Target, acylphosphatase from Candidatus Beckwithbacteria bacterium: MKKHLNITITGRVQGVGFRFFVKSLATKFNLSGFVKNQINGSVYLEIEGDTPNIEEFLVKIKQGPRNAKVQDFKIEEVKIKNFASFEILR

Starting design, a 64-residue minibinder: MTIEEAEKLGLSEGAYEYKDEDGNERYLVIVKVGKNVKLKFYDEDDNELTLDESEVEKVIDLVR

In silico complex, binder last:
């Protein structure tokens, strides 16, 4: 069953390769959506795909990259939007 | 590179930041895929970089 999650990650999460890690994991787990840095210093992503793959993805990104310090991890499930690919946005 | 080879080098799945020889900010991403790891390199402008074997070995030494 496909799900769509909106995720906001706060902490020391920009400038540490987080977006690249997210994209590589999304590709690995065959997920679509996007990831971007937000002006307030957070990382925002939307992810879409099969629930088991999303669950594996979440385990990995909650750890974060080596130099990241994740303070909060907010998740909201919303309606499927049918993204075609996974993209890094600026 | 196999996951076993990466583990022997002290590399794990994740993202690493380093500086190249000219002092530019760089990123290495390691993701496990099947029995292998995939290494990807990026600059600070989000461009993916292609490194030769010698360059890859230097980066591995910097981050491990």
């Amino acid at each position: 069953m496909k799900k769509h999650l909106n995720i906001t990650i706060t902490g020391r999460v920009q400038g540490v390769g987080f977006r690249f890690f997210v994209k590589s994991l999304a590709t690995k787990f065959n997920l679509s959506g996007f990831v971007k840095n937000q002006i307030n210093g957070s990382v925002y992503l939307e992810i879409e795909g099969d629930t088991p793959n999303i669950e594996e993805f979440l385990v990995k990104i909650k750890q974060g990259p080596r130099n990241a310090k994740v303070q909060d991890f907010k998740i909201e499930e919303v309606k499927i939007k049918n993204f075609a690919s996974f993209e890094i946005l600026r | 590179m196999t996951i076993e080879e990466a583990e022997k080098l002290g590399l794990s799945e994740g993202a690493y930041e380093y500086k190249d020889e000219d002092g530019n900010e760089r990123y290495l991403v390691i993701v496990k895929v099947g029995k292998n790891v995939k290494l990807k390199f990026y600059d600070e402008d989000d461009n993916e970089l292609t490194l030769d074997e010698s360059e890859v070995e230097k980066v591995i030494d910097l981050v491990r």

The site centred on a target helix bearing Phe20, Phe21, Ser24 and Leu25. Beside it lay the Gly15–Gly17 and Pro65–Asn67 loops, and Arg19, Lys28, Lys60, Arg66 and Arg90 supplied positive charge. The binder laid its strands across the helix and loops, with acidic side chains reaching toward the charges. All structures and outcomes here were computed, and none was tested by experiment.

## Candidate 1

With E13S, Y42L and D45S, predicted affinity was much lower than for the starting design, which remained the running best. Binder Glu13 had formed salt bridges with target Lys28 and Lys60, Tyr42 had rested against target Phe20, and the Asp45 backbone had hydrogen-bonded to target Arg90. The candidate could not be placed reliably, perhaps because it had shed both negative charge and an aromatic ring.

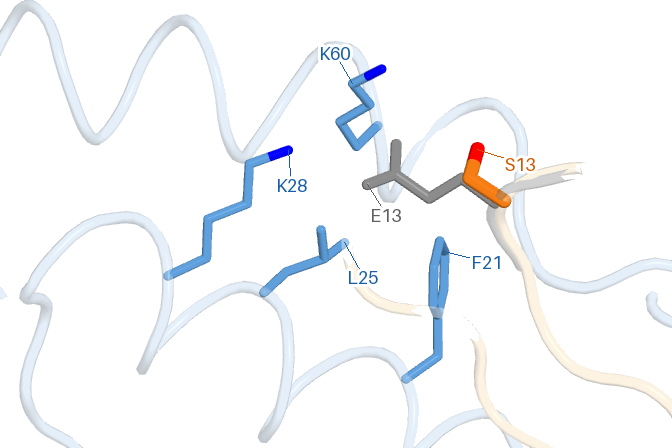
E13S overlaid on the earlier pose, with the old side chain gray, the new one orange, and target Phe21, Leu25, Lys28 and Lys60 blue. Throughout, dashed lines are the polar contacts of just the one model drawn; the text counts only contacts that most of the models share.

## Candidate 2

The swaps E13R, Y27M and K32S were predicted to diminish binding sharply, and left the binder's position uncertain. Arginine at binder position 13 would probably repel the target lysines that glutamate had attracted. Methionine lacked the flat ring that binder Tyr27 had laid against target Gly15, Val16, Gly17 and Phe20. Binder Lys32 had bonded to target Lys28 through its backbone, which serine could in principle also do.

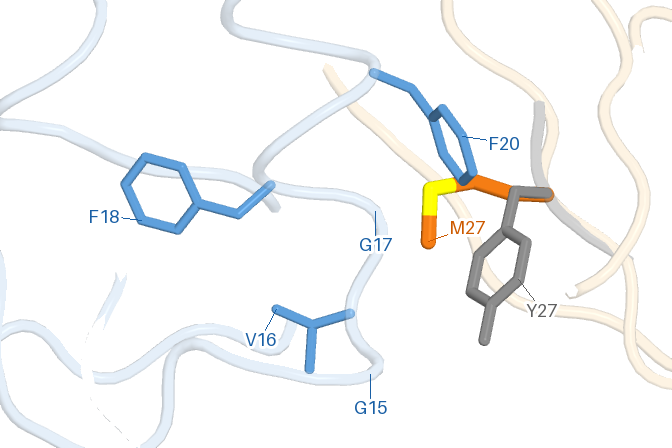
Y27M overlaid on the earlier pose, beside target Gly15, Val16, Gly17 and Phe20.

## Candidate 3

Combining G14S, E17K and D45E gave what was expected to be a far weaker binder. Binder Glu17 had hydrogen-bonded to target Asn67 and Asp45 to target Arg90, while Gly14 had only grazed target Phe21. No dependable complex emerged. Adding lysine near an already basic surface was one plausible cause.

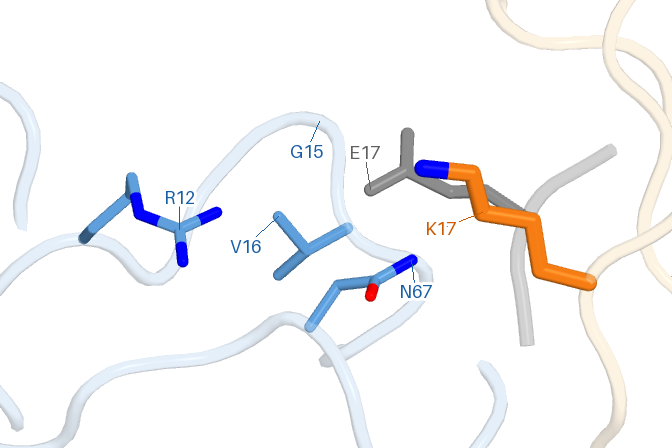
E17K with target Arg12, Gly15, Val16 and Asn67.

## Candidate 4

After Y27W, D43Q and D46E, the modelled interface deteriorated, and the new contacts could not be read with confidence. Tryptophan may have been too broad for binder Tyr27's place against the target's glycine-rich loop. Glutamate kept the charge of binder Asp46, but its extra length might have disturbed the salt bridges to target Arg19 and Arg90. Binder Asp43 had scarcely reached target Phe20.

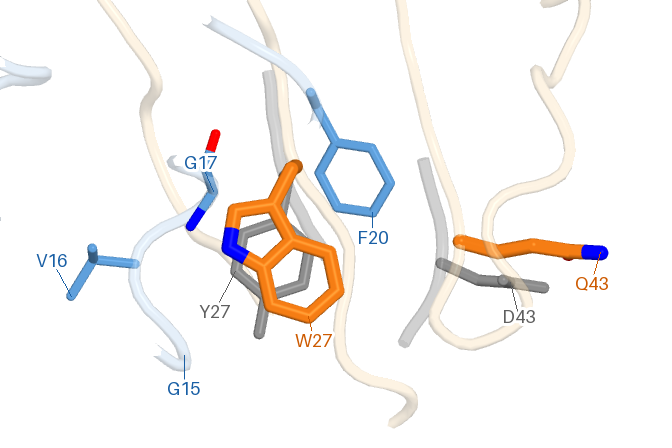
Y27W and D43Q with target Gly15, Val16, Gly17 and Phe20.

## Candidate 5

E13L and A15N together made predicted affinity much lower. Binder Ala15 had sat close against target Gly17 and Pro65, its backbone hydrogen-bonded to that of target Arg66. The candidate found no convincing placement. Asparagine may have crowded this close approach, and leucine could not replace the salt bridges of binder Glu13.

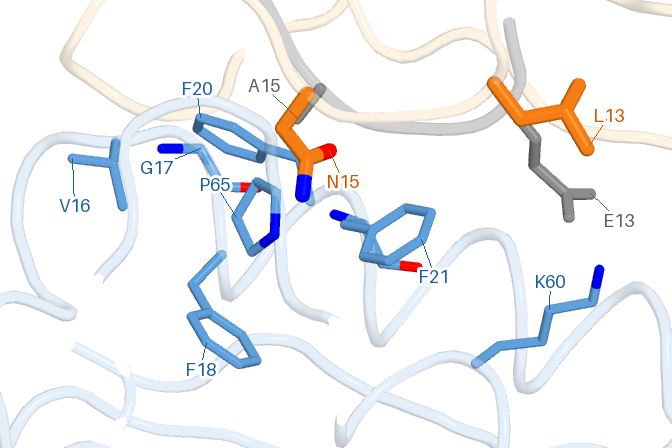
A15N and E13L overlaid on the earlier pose, with target Gly17, Phe21, Lys60 and Pro65.

## Candidate 6

The candidate carrying E13G, K32R and Y42W was expected to be a weaker binder than the starting design. It gave up the acid facing target Lys28 and Lys60, kept a positive charge at binder position 32, and enlarged the ring that had met target Phe20. Its arrangement was uncertain, so contacts did not explain why it suffered less than earlier candidates lacking binder Glu13.

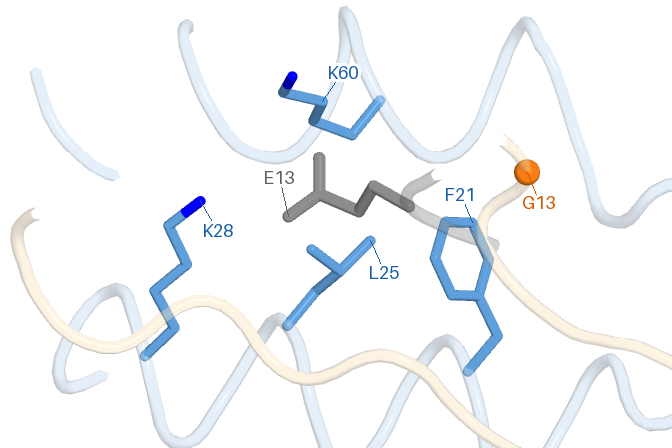
E13G overlaid on the earlier pose, near target Phe21, Leu25, Lys28 and Lys60.

## Candidate 7

With Y16I and V31I, predicted affinity was much higher, and this candidate became the running best. Binder Ile16 lay against target Arg66, as tyrosine had. Binder Val31 had met target Ser24, Leu25 and Lys28, whereas Ile31 met Phe21, Ser24 and Leu25, suggesting that its extra carbon filled the hydrophobic helix face better. Binder Glu17 also gained contact with target Val16. Neither swap could be credited alone.

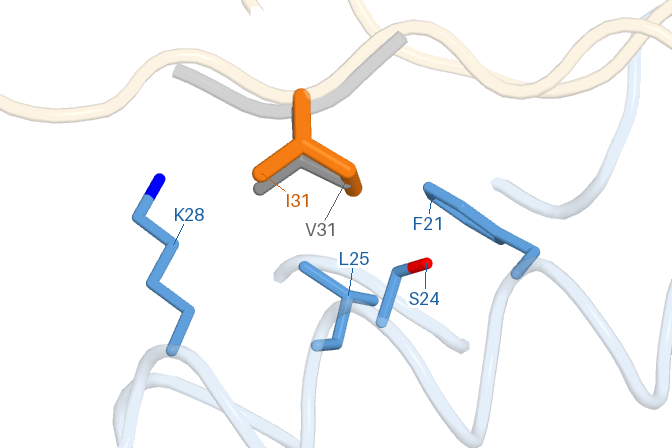
V31I with target Phe21, Ser24, Leu25 and Lys28.

## Candidate 8

The modelled interface deteriorated greatly with I31V and D43A. Back at valine, binder residue 31 left target Phe21, Ser24 and Leu25 for Lys28, and binder Glu17 lost its hold on target Val16 and Asn67. Binder Ala43, like the aspartate before it, only skirted target Phe20. This supported a role for isoleucine at position 31, although the lost acid could also have mattered.

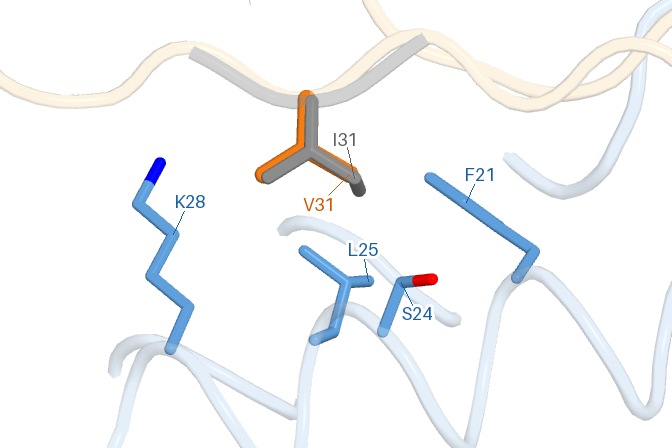
I31V with target Phe21, Ser24, Leu25 and Lys28.

## Candidate 9

The swaps E25K and V29I were predicted to boost binding, and both entered the running best. Binder Ile29 kept valine's contacts with target Phe20 and Phe21, plausibly covering the rings more fully, while binder residue 25 stayed at the fringe of target Gly15. Elsewhere, binder Ile31 gained contact with target Lys28, although binder Glu17 lost its contact with target Val16 and its hydrogen bond to target Asn67.

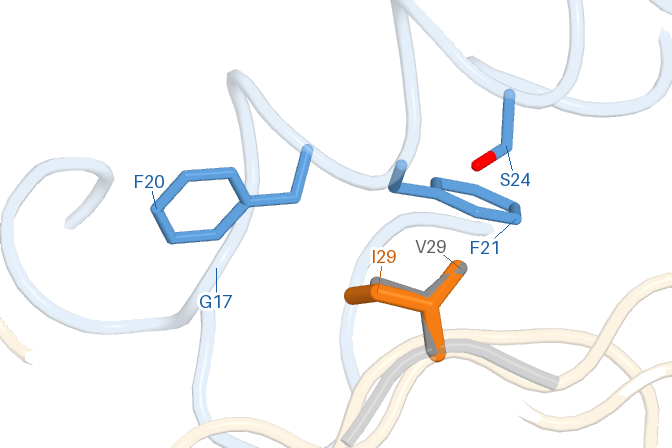
V29I with target Gly17, Phe20, Phe21 and Ser24.

## Candidate 10

E13M, Y27M and D46L produced a candidate expected to be a far weaker binder, with no trustworthy placement. In the running best, binder Glu13 had paired with target Lys28 and Lys60, Asp46 with target Arg19, and Tyr27 had hydrogen-bonded to the backbone of target Gly15. The nonpolar replacements could make none of these bonds, which probably outweighed any new hydrophobic contact.

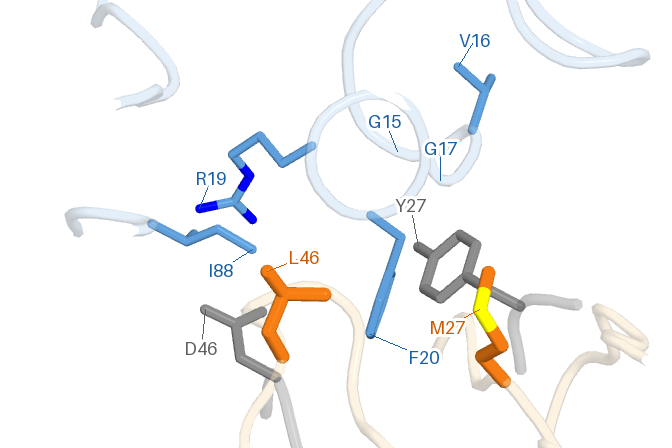
D46L and Y27M with target Gly15, Val16, Gly17, Arg19 and Phe20.

## Candidate 11

I30L and K32F left predicted affinity lower than that of the running best. The binder shifted. Its residue 30, formerly just brushing target Phe21, made a backbone hydrogen bond to target Ser24. Binder Phe32 leaned on target Thr27 and Lys28, its backbone bond moving from Lys28 to Thr27. Binder Ala15 moved to target Phe20, losing Gly17, Pro65 and its backbone pairing with Arg66. The new contacts apparently did not repay that loss.

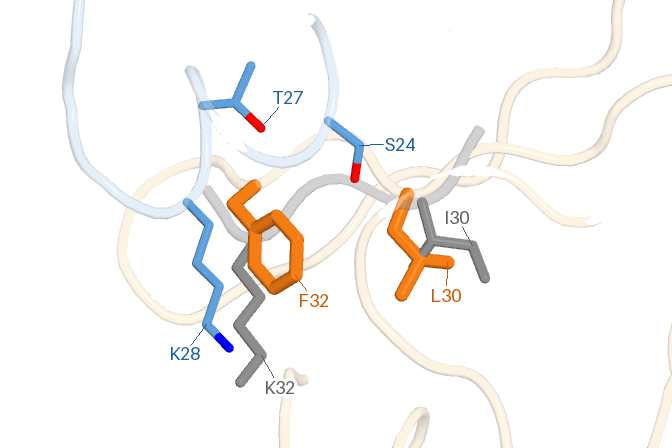
K32F and I30L with target Ser24, Thr27 and Lys28, the old binder overlaid on the new pose.

## Candidate 12

The pair E13A and I16F was predicted to diminish binding greatly, and yielded no reliable complex. Alanine removed the charge that had engaged target Lys28 and Lys60, while phenylalanine replaced the isoleucine beside target Arg66. Since the similarly sized tyrosine had fitted there in the starting design, the missing acid was the likelier cause.

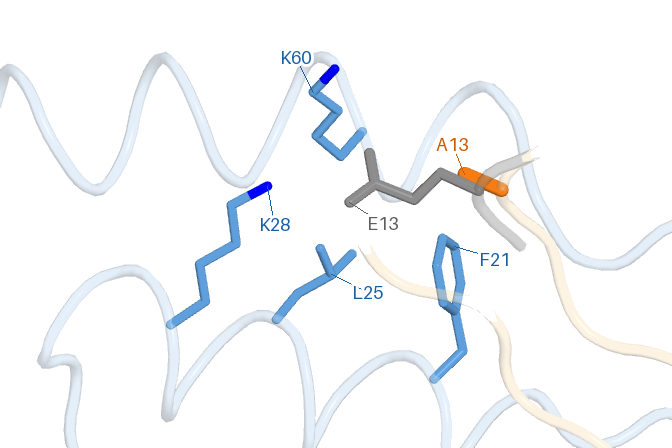
E13A overlaid on the earlier pose, near target Phe21, Leu25, Lys28 and Lys60.

## Candidate 13

With I30L and K40T, the modelled interface deteriorated. Both binder positions remained peripheral, 30 near target Phe21 and 40 near target Ser24. The losses came elsewhere: binder Ala15 parted from target Phe21, and binder Val63 lost its backbone hydrogen bond to target Arg66. Leucine at position 30, shared with candidate 11, may have altered how the sheet sat.

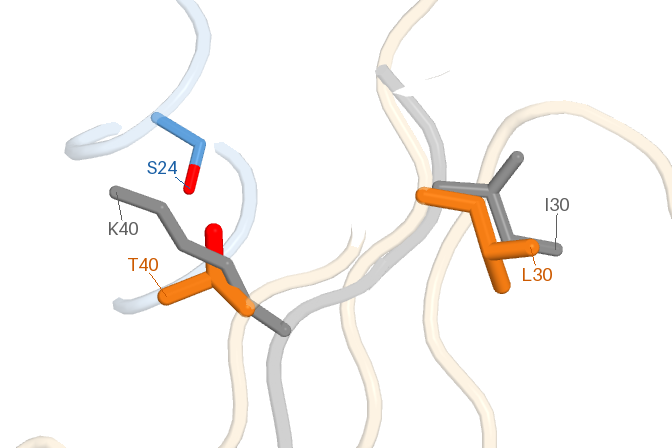
I30L and K40T with target Ser24.

## Candidate 14

G14Y and I16E gave a much lower predicted affinity. Binder Gly14 had lain at the edge of target Phe21, where a tyrosine may not have had room. Glutamate at binder position 16 offered target Arg66 an opposite charge, but less nonpolar surface than isoleucine had. Without a credible model of the complex, both explanations remained tentative.

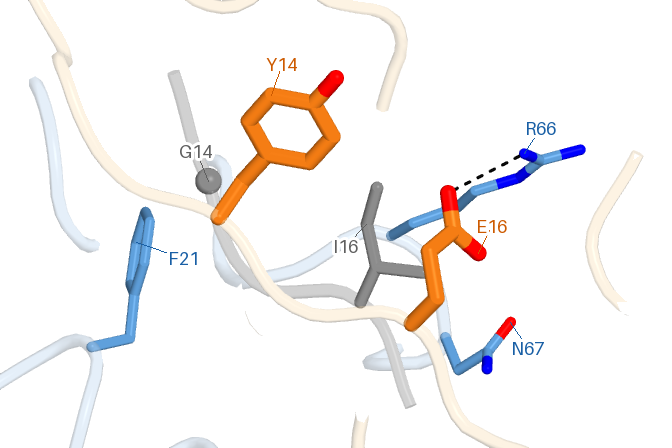
I16E and G14Y with target Phe21, Arg66 and Asn67.

## Candidate 15

Carrying A15W and D43E, this candidate was expected to be a far weaker binder, and its position was unresolved. The methyl group of binder Ala15 had nestled among target Gly17, Phe21 and Pro65. Tryptophan there would probably have pried apart the backbone pairing with target Arg66. The swap at binder position 43 was conservative and lay only at the margin of target Phe20.

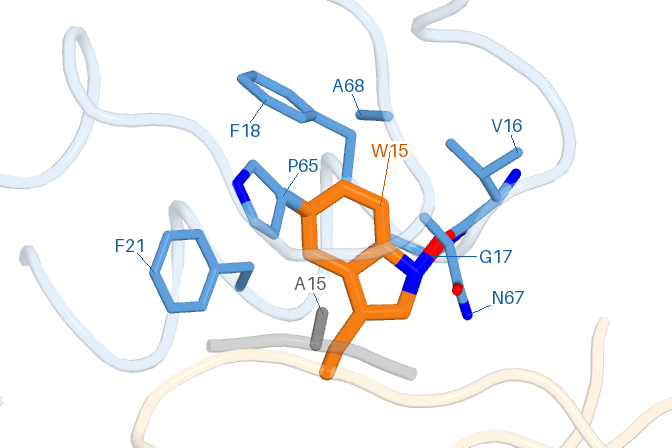
A15W with target Gly17, Phe21, Pro65 and Asn67.

## Candidate 16

With E17T, K32F and K40T, the modelled interface improved, and all three swaps joined the running best. Where binder Glu17 had merely rested against target Asn67, Thr17 hydrogen-bonded to it through both backbone and side chain, suggesting that the shorter polar residue fitted better. Binder Phe32 kept the backbone bond to target Lys28, and Thr40 lost its faint contact with target Ser24. Binder Lys25 gained a hydrogen bond to the backbone of target Gly15, while binder Ala15 lost contact with target Gly17. The swaps' separate contributions were unknown.

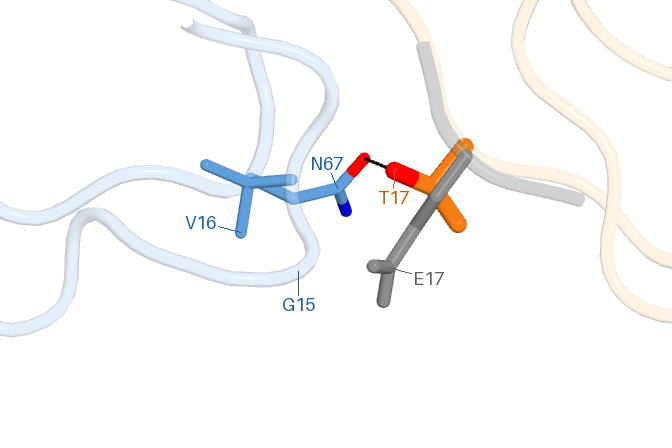
E17T with target Gly15, Val16 and Asn67.

## The resulting design

Candidate 16 was the overall best. It carried Y16I, E17T, E25K, V29I, V31I, K32F and K40T, and had a confidently modelled interface with much higher predicted affinity than the start.

Final sequence: MTIEEAEKLGLSEGAITYKDEDGNKRYLIIIFVGKNVKLTFYDEDDNELTLDESEVEKVIDLVR

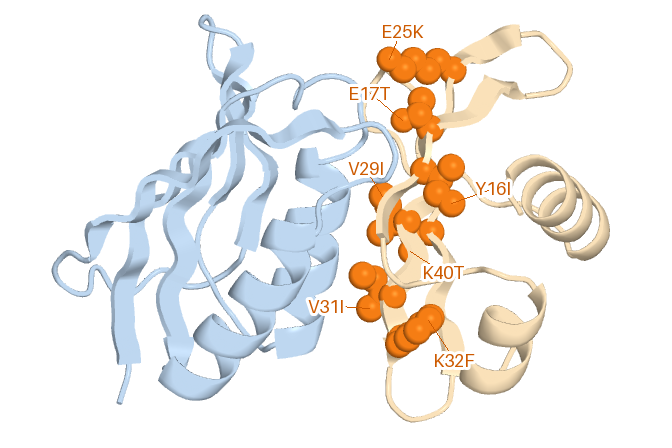
The whole final complex, with the target pale blue, the binder pale orange, and side chains that differ from the start as orange spheres.

## What the target wanted

The predictions favored a hydrophobic centre flanked by acids. Isoleucines at binder positions 29 and 31 covered target Phe20, Phe21 and Leu25. Binder Tyr27 and Tyr42 also met target Phe20, with Tyr27 extending over the glycine-rich loop. At the edges, binder Glu13 paired with target Lys28 and Lys60, and binder Asp46 with target Arg19 and Arg90.

Along the target's Pro65–Asn67 loop, the favored binder strand had a small alanine at 15, a nonpolar isoleucine at 16 and a short, polar threonine at 17. Binder positions 32, 45 and 63 bonded through their backbones, and position 32 accommodated either lysine or phenylalanine.

The predictions disfavored binders that lost the acid at 13, gained bulk at 14 or 15, replaced Tyr27, Tyr42 or Asp46, or carried leucine at 30. Because every swap came with others, these preferences were inferences. Together they favored modestly larger branched side chains over the target helix, with the salt bridges and close backbone pairing left intact.